The target is a DUF952 domain-containing protein from Streptomyces: MLFHVVPLDDWLHAPDRPYAPRALAEEGFIPCTADEELALAVADAHFRDAVGPVMALMIDERRLDARVCWEPAPRIHGRVNRSAVAGMLEVRRDADGRAVEFALWS

The starting nanobody, numbered sequentially along its chain, is: QVQLQESGGGLVQAGGSLRLSCAASGRTSGTFAMAWFRQTPGKEREFVAAITLPGGSTLYADSVKGRLTISRGNAKNTVSLQMNVLKPDDTAVYYCAAFNLVGDIRFIYWGQGTQVTVSS

Computed backbone of the complex, before any changes:
Amino acid sequence: MLFHVVPLDDWLHAPDRPYAPRALAEEGFIPCTADEELALAVADAHFRDAVGPVMALMIDERRLDARVCWEPAPRIHGRVNRSAVAGMLEVRRDADGRAVEFALWS
Amino acid sequence: QVQLQESGGGLVQAGGSLRLSCAASGRTSGTFAMAWFRQTPGKEREFVAAITLPGGSTLYADSVKGRLTISRGNAKNTVSLQMNVLKPDDTAVYYCAAFNLVGDIRFIYWGQGTQVTVSS
């Protein structure tokens, strides 16, 4: 299972097409983490100023069309087909924008 | 696989209020967000507001911020749009949408729409 942190606005953009974040165009890959604790840390480190909800995509490599490289950390070398996302976690941020936990489904 | 039913549209005078509701049914286990869009004739659908189902976090278009409020309803997979201080420019067909985890086949499901008319 791969985890990728994304603003909800970006995930909903161009919904009829595979997901292609700016990082893919700029760096040639989509950065991921191997577990949800690391994904929360990424949200805390890099998404404090994000406008709107911040999500962590749970990406199933077995459903993913693009190639994954695992070293030094998981990276997706292509667009993410929407069907590869098996789950979604919502980051709860405090008043200072710090990522505190994943929201419980209610 | 997801059916959406909007309600609450109608005719209202400028400065008035309306509350729209949308209920999702069918295979809703993969729905992670619900949203409202609106469309006037001859224009593309315009994003209005979205709410996440896990945490209830919201996202608004700048044009409606402060006047329109999206919230989760009392029933599971139900959302409402409280519309205050309505203007003639808010006249449109309002569509409910459900965003899903399920495959490339259907990322979005749409409701049939409900007409909102704001008279001056």
């Amino acid at each position: 299972m791969l985890f990728h942190v994304v603003p909800l606005d970006d995930w909903l953009h161009a919904p009829d097409r595979p997901y292609a974040p700016r990082a893919l165009a700029e760096e040639g890959f989509i950065p991921c983490t191997a577990d949800e604790e690391l994904a929360l840390a990424v949200a805390d480190a890099h998404f404090r100023d994000a406008v709107g909800p911040v999500m962590a995509l749970m990406i199933d490599e077995r459903r993913l069309d693009a190639r994954v490289c695992w070293e030094p950390a998981p990276r997706i070398h292509g667009r993410v087909n929407r069907s590869a996302v098996a789950g979604m976690l919502e980051v709860r941020r405090d008043a200072d924008g710090r990522a505190v936990e994943f929201a419980l489904w209610s | 696989q997801v059916q959406l039913q909007e309600s609450g549209g109608g005719l209202v005078q400028a400065g008035g209020s309306l509350r729209l509701s949308c209920a999702a049914s069918g295979r809703t286990s993969g729905t992670f967000a619900m949203a409202w869009f609106r469309q006037t004739p001859g224009k593309e659908r315009e994003f209005v507001a979205a709410i996440t189902l896990p945490g209830g976090s919201t996202l608004y278009a700048d044009s409606v911020k402060g006047r329109l409020t999206i919230s989760r309803g009392n029933a599971k997979n139900t959302v409402s749009l409280q519309m205050n201080v309505l203007k003639p420019d808010d006249t449109a067909v309002y569509y409910c949408a459900a965003f899903n985890l399920v495959g490339d086949i259907r990322f979005i499901y749409w409701g049939q729409g409900t007409q909102v008319t704001v008279s001056s």

All structures and binding effects described here are computed, not measured.

The first variant models T52Y in CDR2, which is predicted to impair binding severely. The binder's Thr52 rests against target Pro53 and Glu90 and hydrogen-bonds to the glutamate. With tyrosine, no reliable pose emerges, suggesting that the ring is too bulky here.

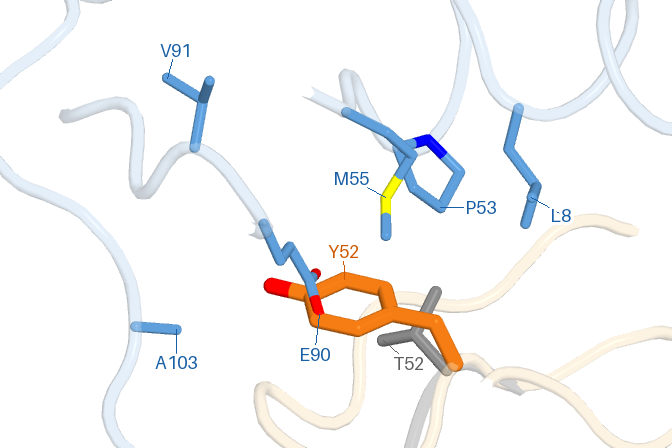
T52Y laid onto the earlier pose, with the old side chain gray, the new one orange, and target residues including Pro53 and Glu90 blue. Dashes in these pictures mark polar contacts in a single prediction; a bond that most other predictions lack is treated as absent in the text.

The P54I, I105D variant is set against the starting design, and its computed binding is far superior. In CDR2, Pro54 touches only target Trp105, whereas Ile54 also reaches Met88 and Glu90 and makes a backbone hydrogen bond to Ser106. Binder position 105, in CDR3, has no stable contact before or after. This points to the larger hydrophobic isoleucine, though neither substitution is tested alone. Both enter the current lead.

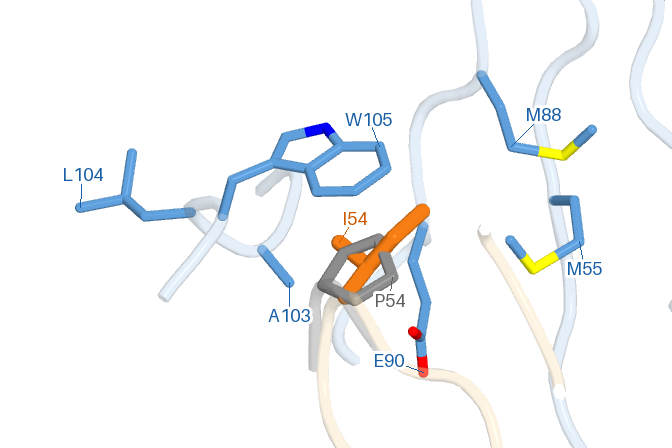
P54I beside target Met88, Glu90 and Trp105.

Predicted binding after I54F and F107S is greatly reduced. Phe54 gives up the isoleucine's contacts and only grazes target Glu90 and Leu104. In CDR3, Phe107 lies against target Trp11, Pro15 and Arg82, of which the small serine keeps only Arg82. Either loss of packing could be responsible.

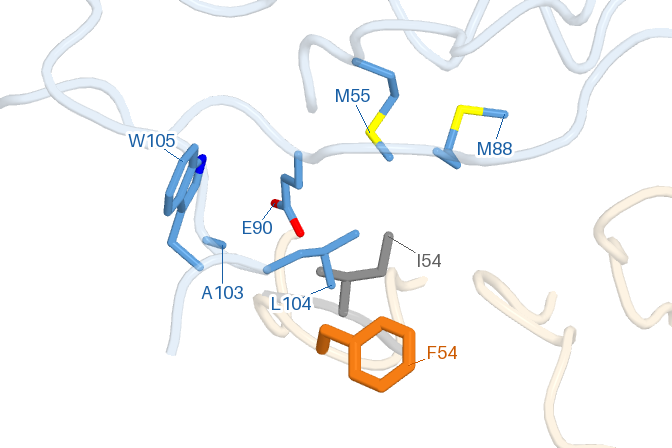
I54F among target Met88, Glu90, Leu104 and Trp105.

The S57K, L101V variant is expected to bind far more weakly than the current lead. In CDR2, Lys57 stays against target Pro53 but lacks the serine's hydrogen bond to Glu90. In CDR3, Val101 keeps the leucine's contacts with target Gly87 and Met88. The missing bond and reduced packing by binder Phe32 and Ile54 are plausible causes.

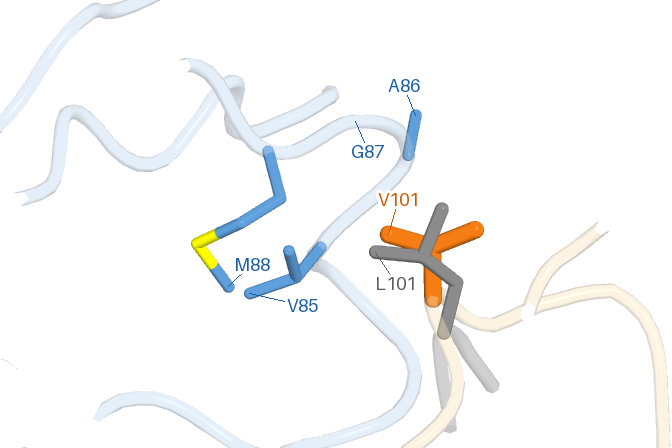
L101V beside target Val85, Gly87 and Met88.

For G55L, modeled affinity improves on the current lead. Leu55 preserves the glycine's backbone hydrogen bond to target Glu90 and adds packing against Glu90, Arg92 and Ala103, while binder Ile54 also gains Ala103. Glutamate and arginine have nonpolar stems beneath their charged tips, which the leucine may cover. The substitution is kept.

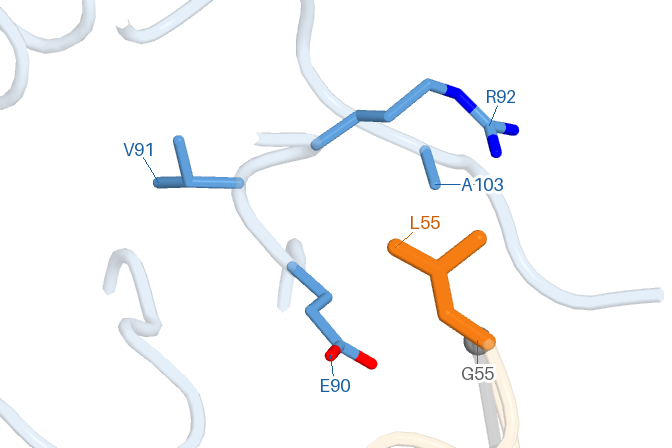
G55L with target Glu90, Arg92 and Ala103.

Modeled next are F107Y and I108A in CDR3, which appear to impair binding. Tyr107 retains target Arg82 but loses Trp11 and Pro15, and Ala108 only brushes the Pro15 that isoleucine packs against. An added hydroxyl and a shortened side chain probably suit this nonpolar patch less well.

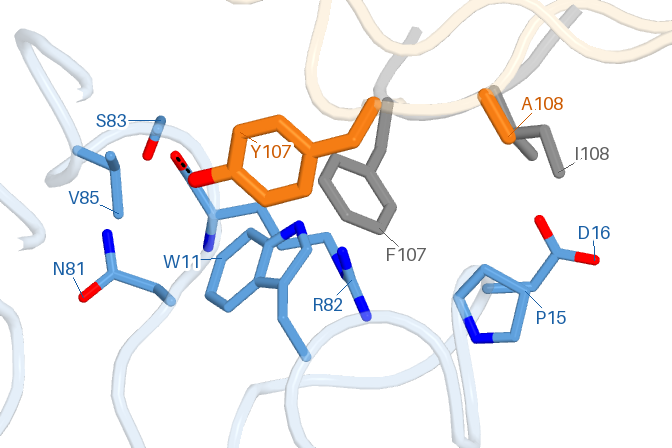
F107Y and I108A near target Trp11, Pro15 and Arg82.

Set against the current lead, T31P in CDR1 has inferior predicted binding. Threonine and proline both merely skim target Trp105, so the contacts do not explain the decline.

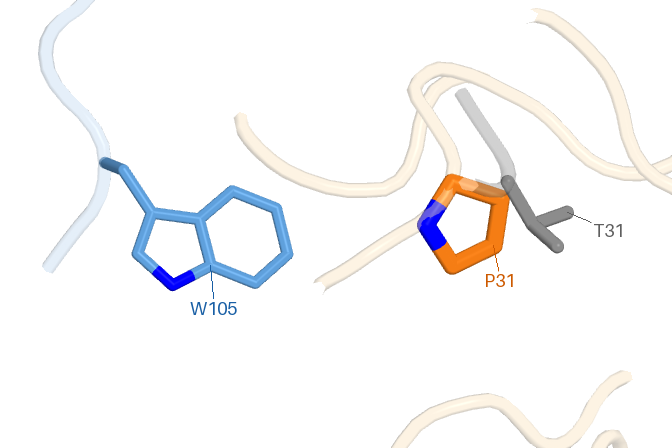
T31P beside target Trp105.

After S57A and L59R, computed binding falls sharply. In CDR2, Arg59 replaces the leucine's packing against target Asp9 with a salt bridge and reaches Val51 and Gly52. Ala57 still touches target Pro53 but has no hydroxyl to offer Glu90. As with Lys57, losing that bond accompanies a large decline, here despite a new charge pair.

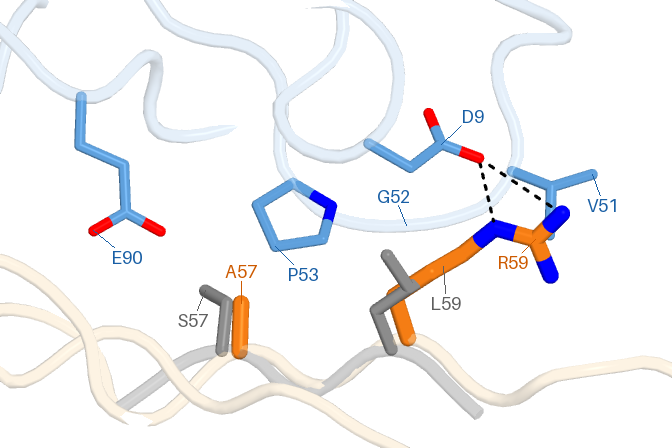
L59R and S57A with target Asp9, Pro53 and Glu90.

The F107L variant is expected to bind more weakly than the current lead. Leu107 holds target Pro15 and Arg82 but loses Trp11, and binder Phe32 parts from target Leu12. Since leucine is also hydrophobic, this single substitution suggests that the ring's size or flat shape matters.

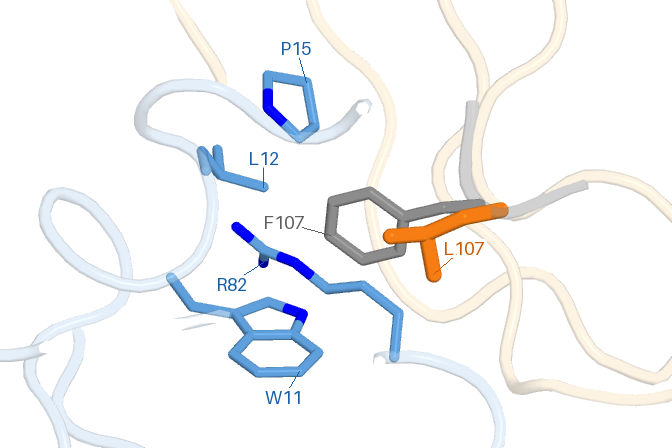
F107L near target Trp11, Leu12, Pro15 and Arg82.

For T31N, T52S and S57R together, predicted affinity declines. The pose shifts, and Ser52 and Arg57 engage target Trp105 where their predecessors engage Pro53 and Glu90. Arg57 also sits near target Arg92, where like charges may repel. Asn31 makes no lasting contact, and binder Phe32 loses target Trp11, Leu12 and Met88.

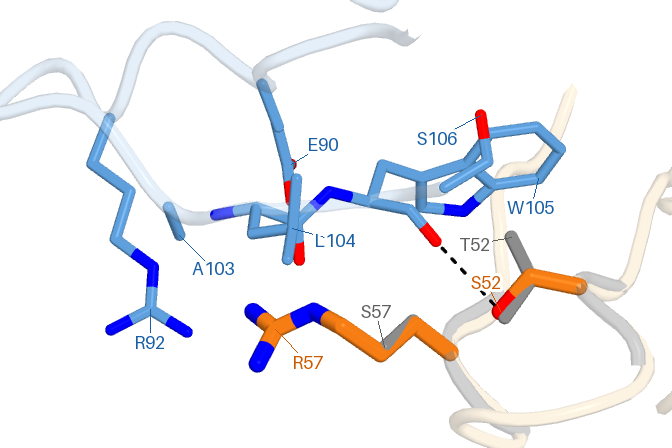
S57R and T52S near target Glu90, Arg92 and Trp105, with the old binder laid onto the new pose.

Modeling L55N, S57D and L59K indicates severely impaired binding. No dependable pose is found, so any explanation is tentative. Asn55 replaces a leucine that packs against the target, Asp57 would bring negative charge toward target Glu90, and Lys59 replaces the leucine touching target Asp9.

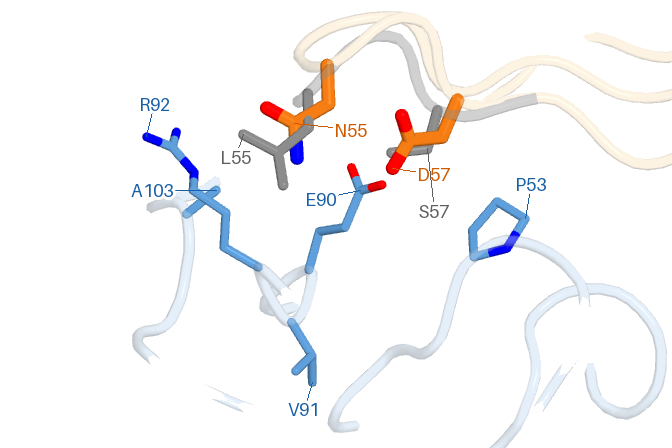
L55N and S57D with target Pro53, Glu90 and Arg92.

The F32Y, L53E, L101P variant is compared with the current lead, and its predicted binding is superior. The pose shifts: in CDR1, Tyr32 keeps target Met88 and Trp105 but trades Trp11 and Leu12 for Gly87. Pro101 meets target Ala86 instead of Gly87 and Met88. Glu53, replacing a leucine with no stable contact, just grazes target Trp105.

The binder's framework gains contacts, with Phe37 on target Leu12 and Pro15, and Glu44 on target Arg17. These may outweigh the losses, which include the backbone bond from binder Leu55 to target Glu90. No single substitution can be credited, and all three are carried forward.

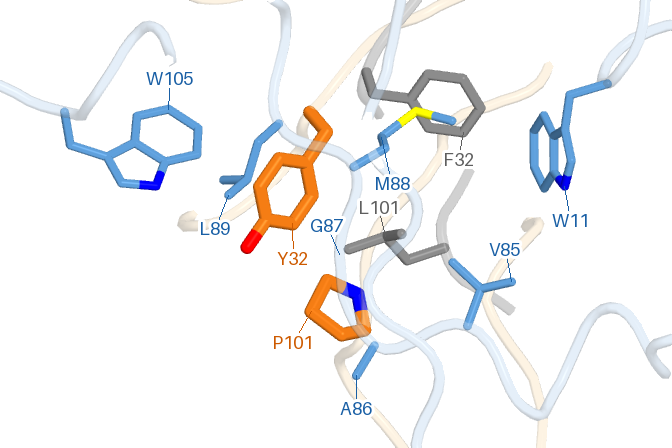
F32Y and L101P near target Ala86, Gly87, Met88 and Trp105.

Binding after L55F, F99Y and P101G is predicted to be much reduced. Phe55 touches the same target residues as leucine. In CDR3, Tyr99 keeps target Leu12 but loses Met88, while Gly101 exchanges packing on target Ala86 for a backbone hydrogen bond with Gly87. Framework packing on target Leu12 and Arg17 also disappears. Glycine may loosen the loop, though its effect is not isolated.

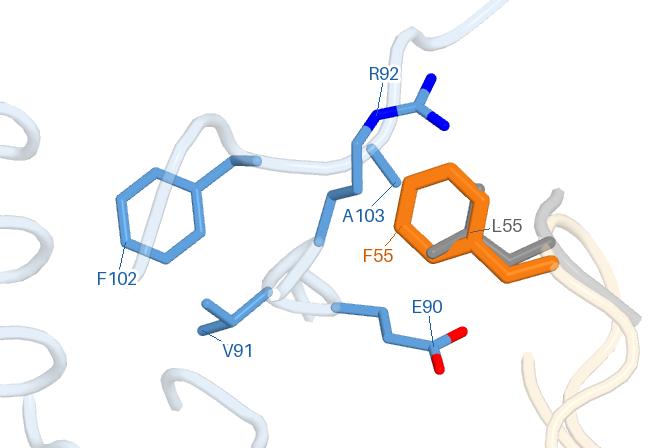
L55F beside target Glu90, Arg92 and Ala103.

The G30M, Y32M variant is expected to show weaker binding than the current lead. Met30, like glycine, hardly reaches target Trp105. Met32 keeps target Met88 and Trp105 but loses Gly87, and binder Pro101 and Ile108 lose target Ala86 and Arg82, respectively. A rigid ring at position 32 may support this arrangement better than a flexible chain.

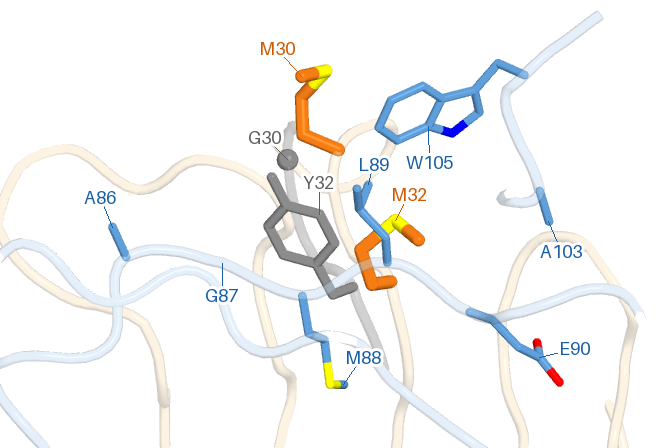
Y32M and G30M near target Gly87, Met88 and Trp105.

For G30N with I54F, computed affinity declines from the current lead. Asn30 remains at the fringe of target Trp105. In a shifted pose, Phe54 gains target Met88 and Glu90 and loses Ala103, while binder Tyr32 leaves target Gly87 and Trp105. Both variants containing Phe54 fare poorly, hinting that the ring fits awkwardly, although each carries a second substitution.

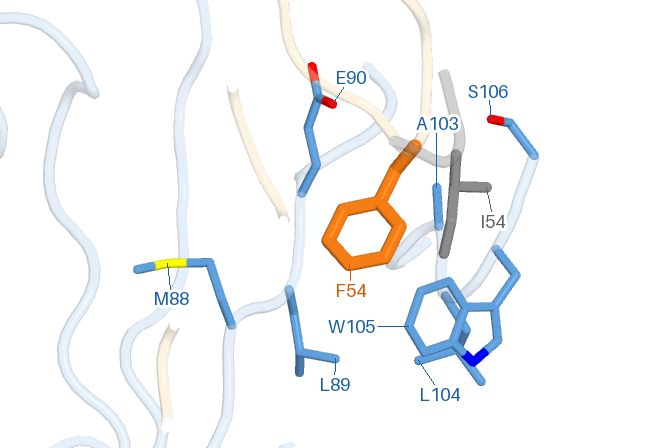
I54F among target Met88, Glu90, Leu104 and Trp105.

Modeled here are G30M and E53V, which appear to impair binding. Met30 only skims target Ala86, while Val53 packs against the target Trp105 that glutamate scarcely reaches. However, binder Tyr32 loses target Gly87 and Trp105, and binder Phe37 loses target Leu12. The local gain seems to cost more elsewhere.

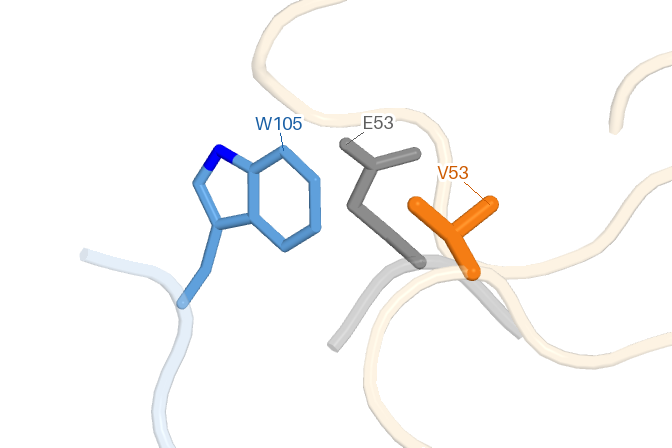
E53V beside target Trp105.

The best design carries F32Y, L53E, P54I, G55L, L101P and I105D, and is predicted to bind far better than the start: QVQLQESGGGLVQAGGSLRLSCAASGRTSGTYAMAWFRQTPGKEREFVAAITEILGSTLYADSVKGRLTISRGNAKNTVSLQMNVLKPDDTAVYYCAAFNPVGDDRFIYWGQGTQVTVSS

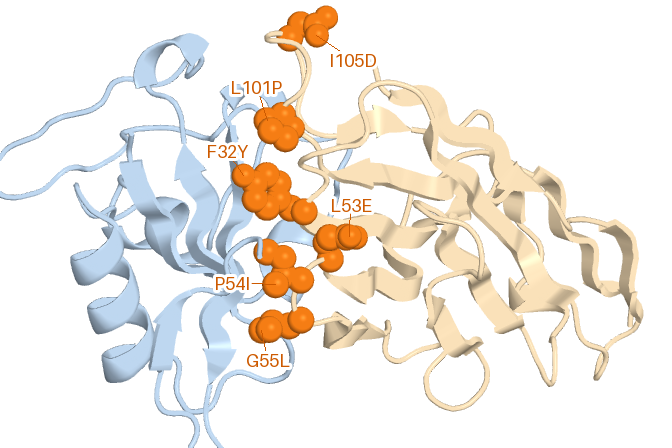
The final complex, with the target pale blue, the binder pale orange and side chains that differ from the start as orange spheres.

The predictions favor a binder whose CDR2 offers small hydroxyl side chains, Thr52 and Ser57, to hydrogen-bond with target Glu90. Beside them, they favor aliphatic residues: Ile54 against target Ala103, Leu104 and Trp105, and Leu55 against target Glu90, Arg92 and Ala103. Of the retained substitutions, only G55L shows its benefit in isolation.

Aromatic residues carry much of the remaining interface, with binder Tyr32, Phe99 and Phe107 gathered around target Met88, and Phe107 also meeting target Trp11. Nearby, binder Pro101 rests on target Ala86. The framework extends the surface: Phe37, Phe47 and Trp110 cover target Leu12 and Pro15, while Glu44 and Arg45 form salt bridges with target Arg17 and Asp16, respectively.

The predictions argue against tyrosine at binder position 52, proline at 31 and replacing Phe107. With less certainty, because the substitutions come in groups, they also disfavor phenylalanine at 54 and giving up the serine at 57.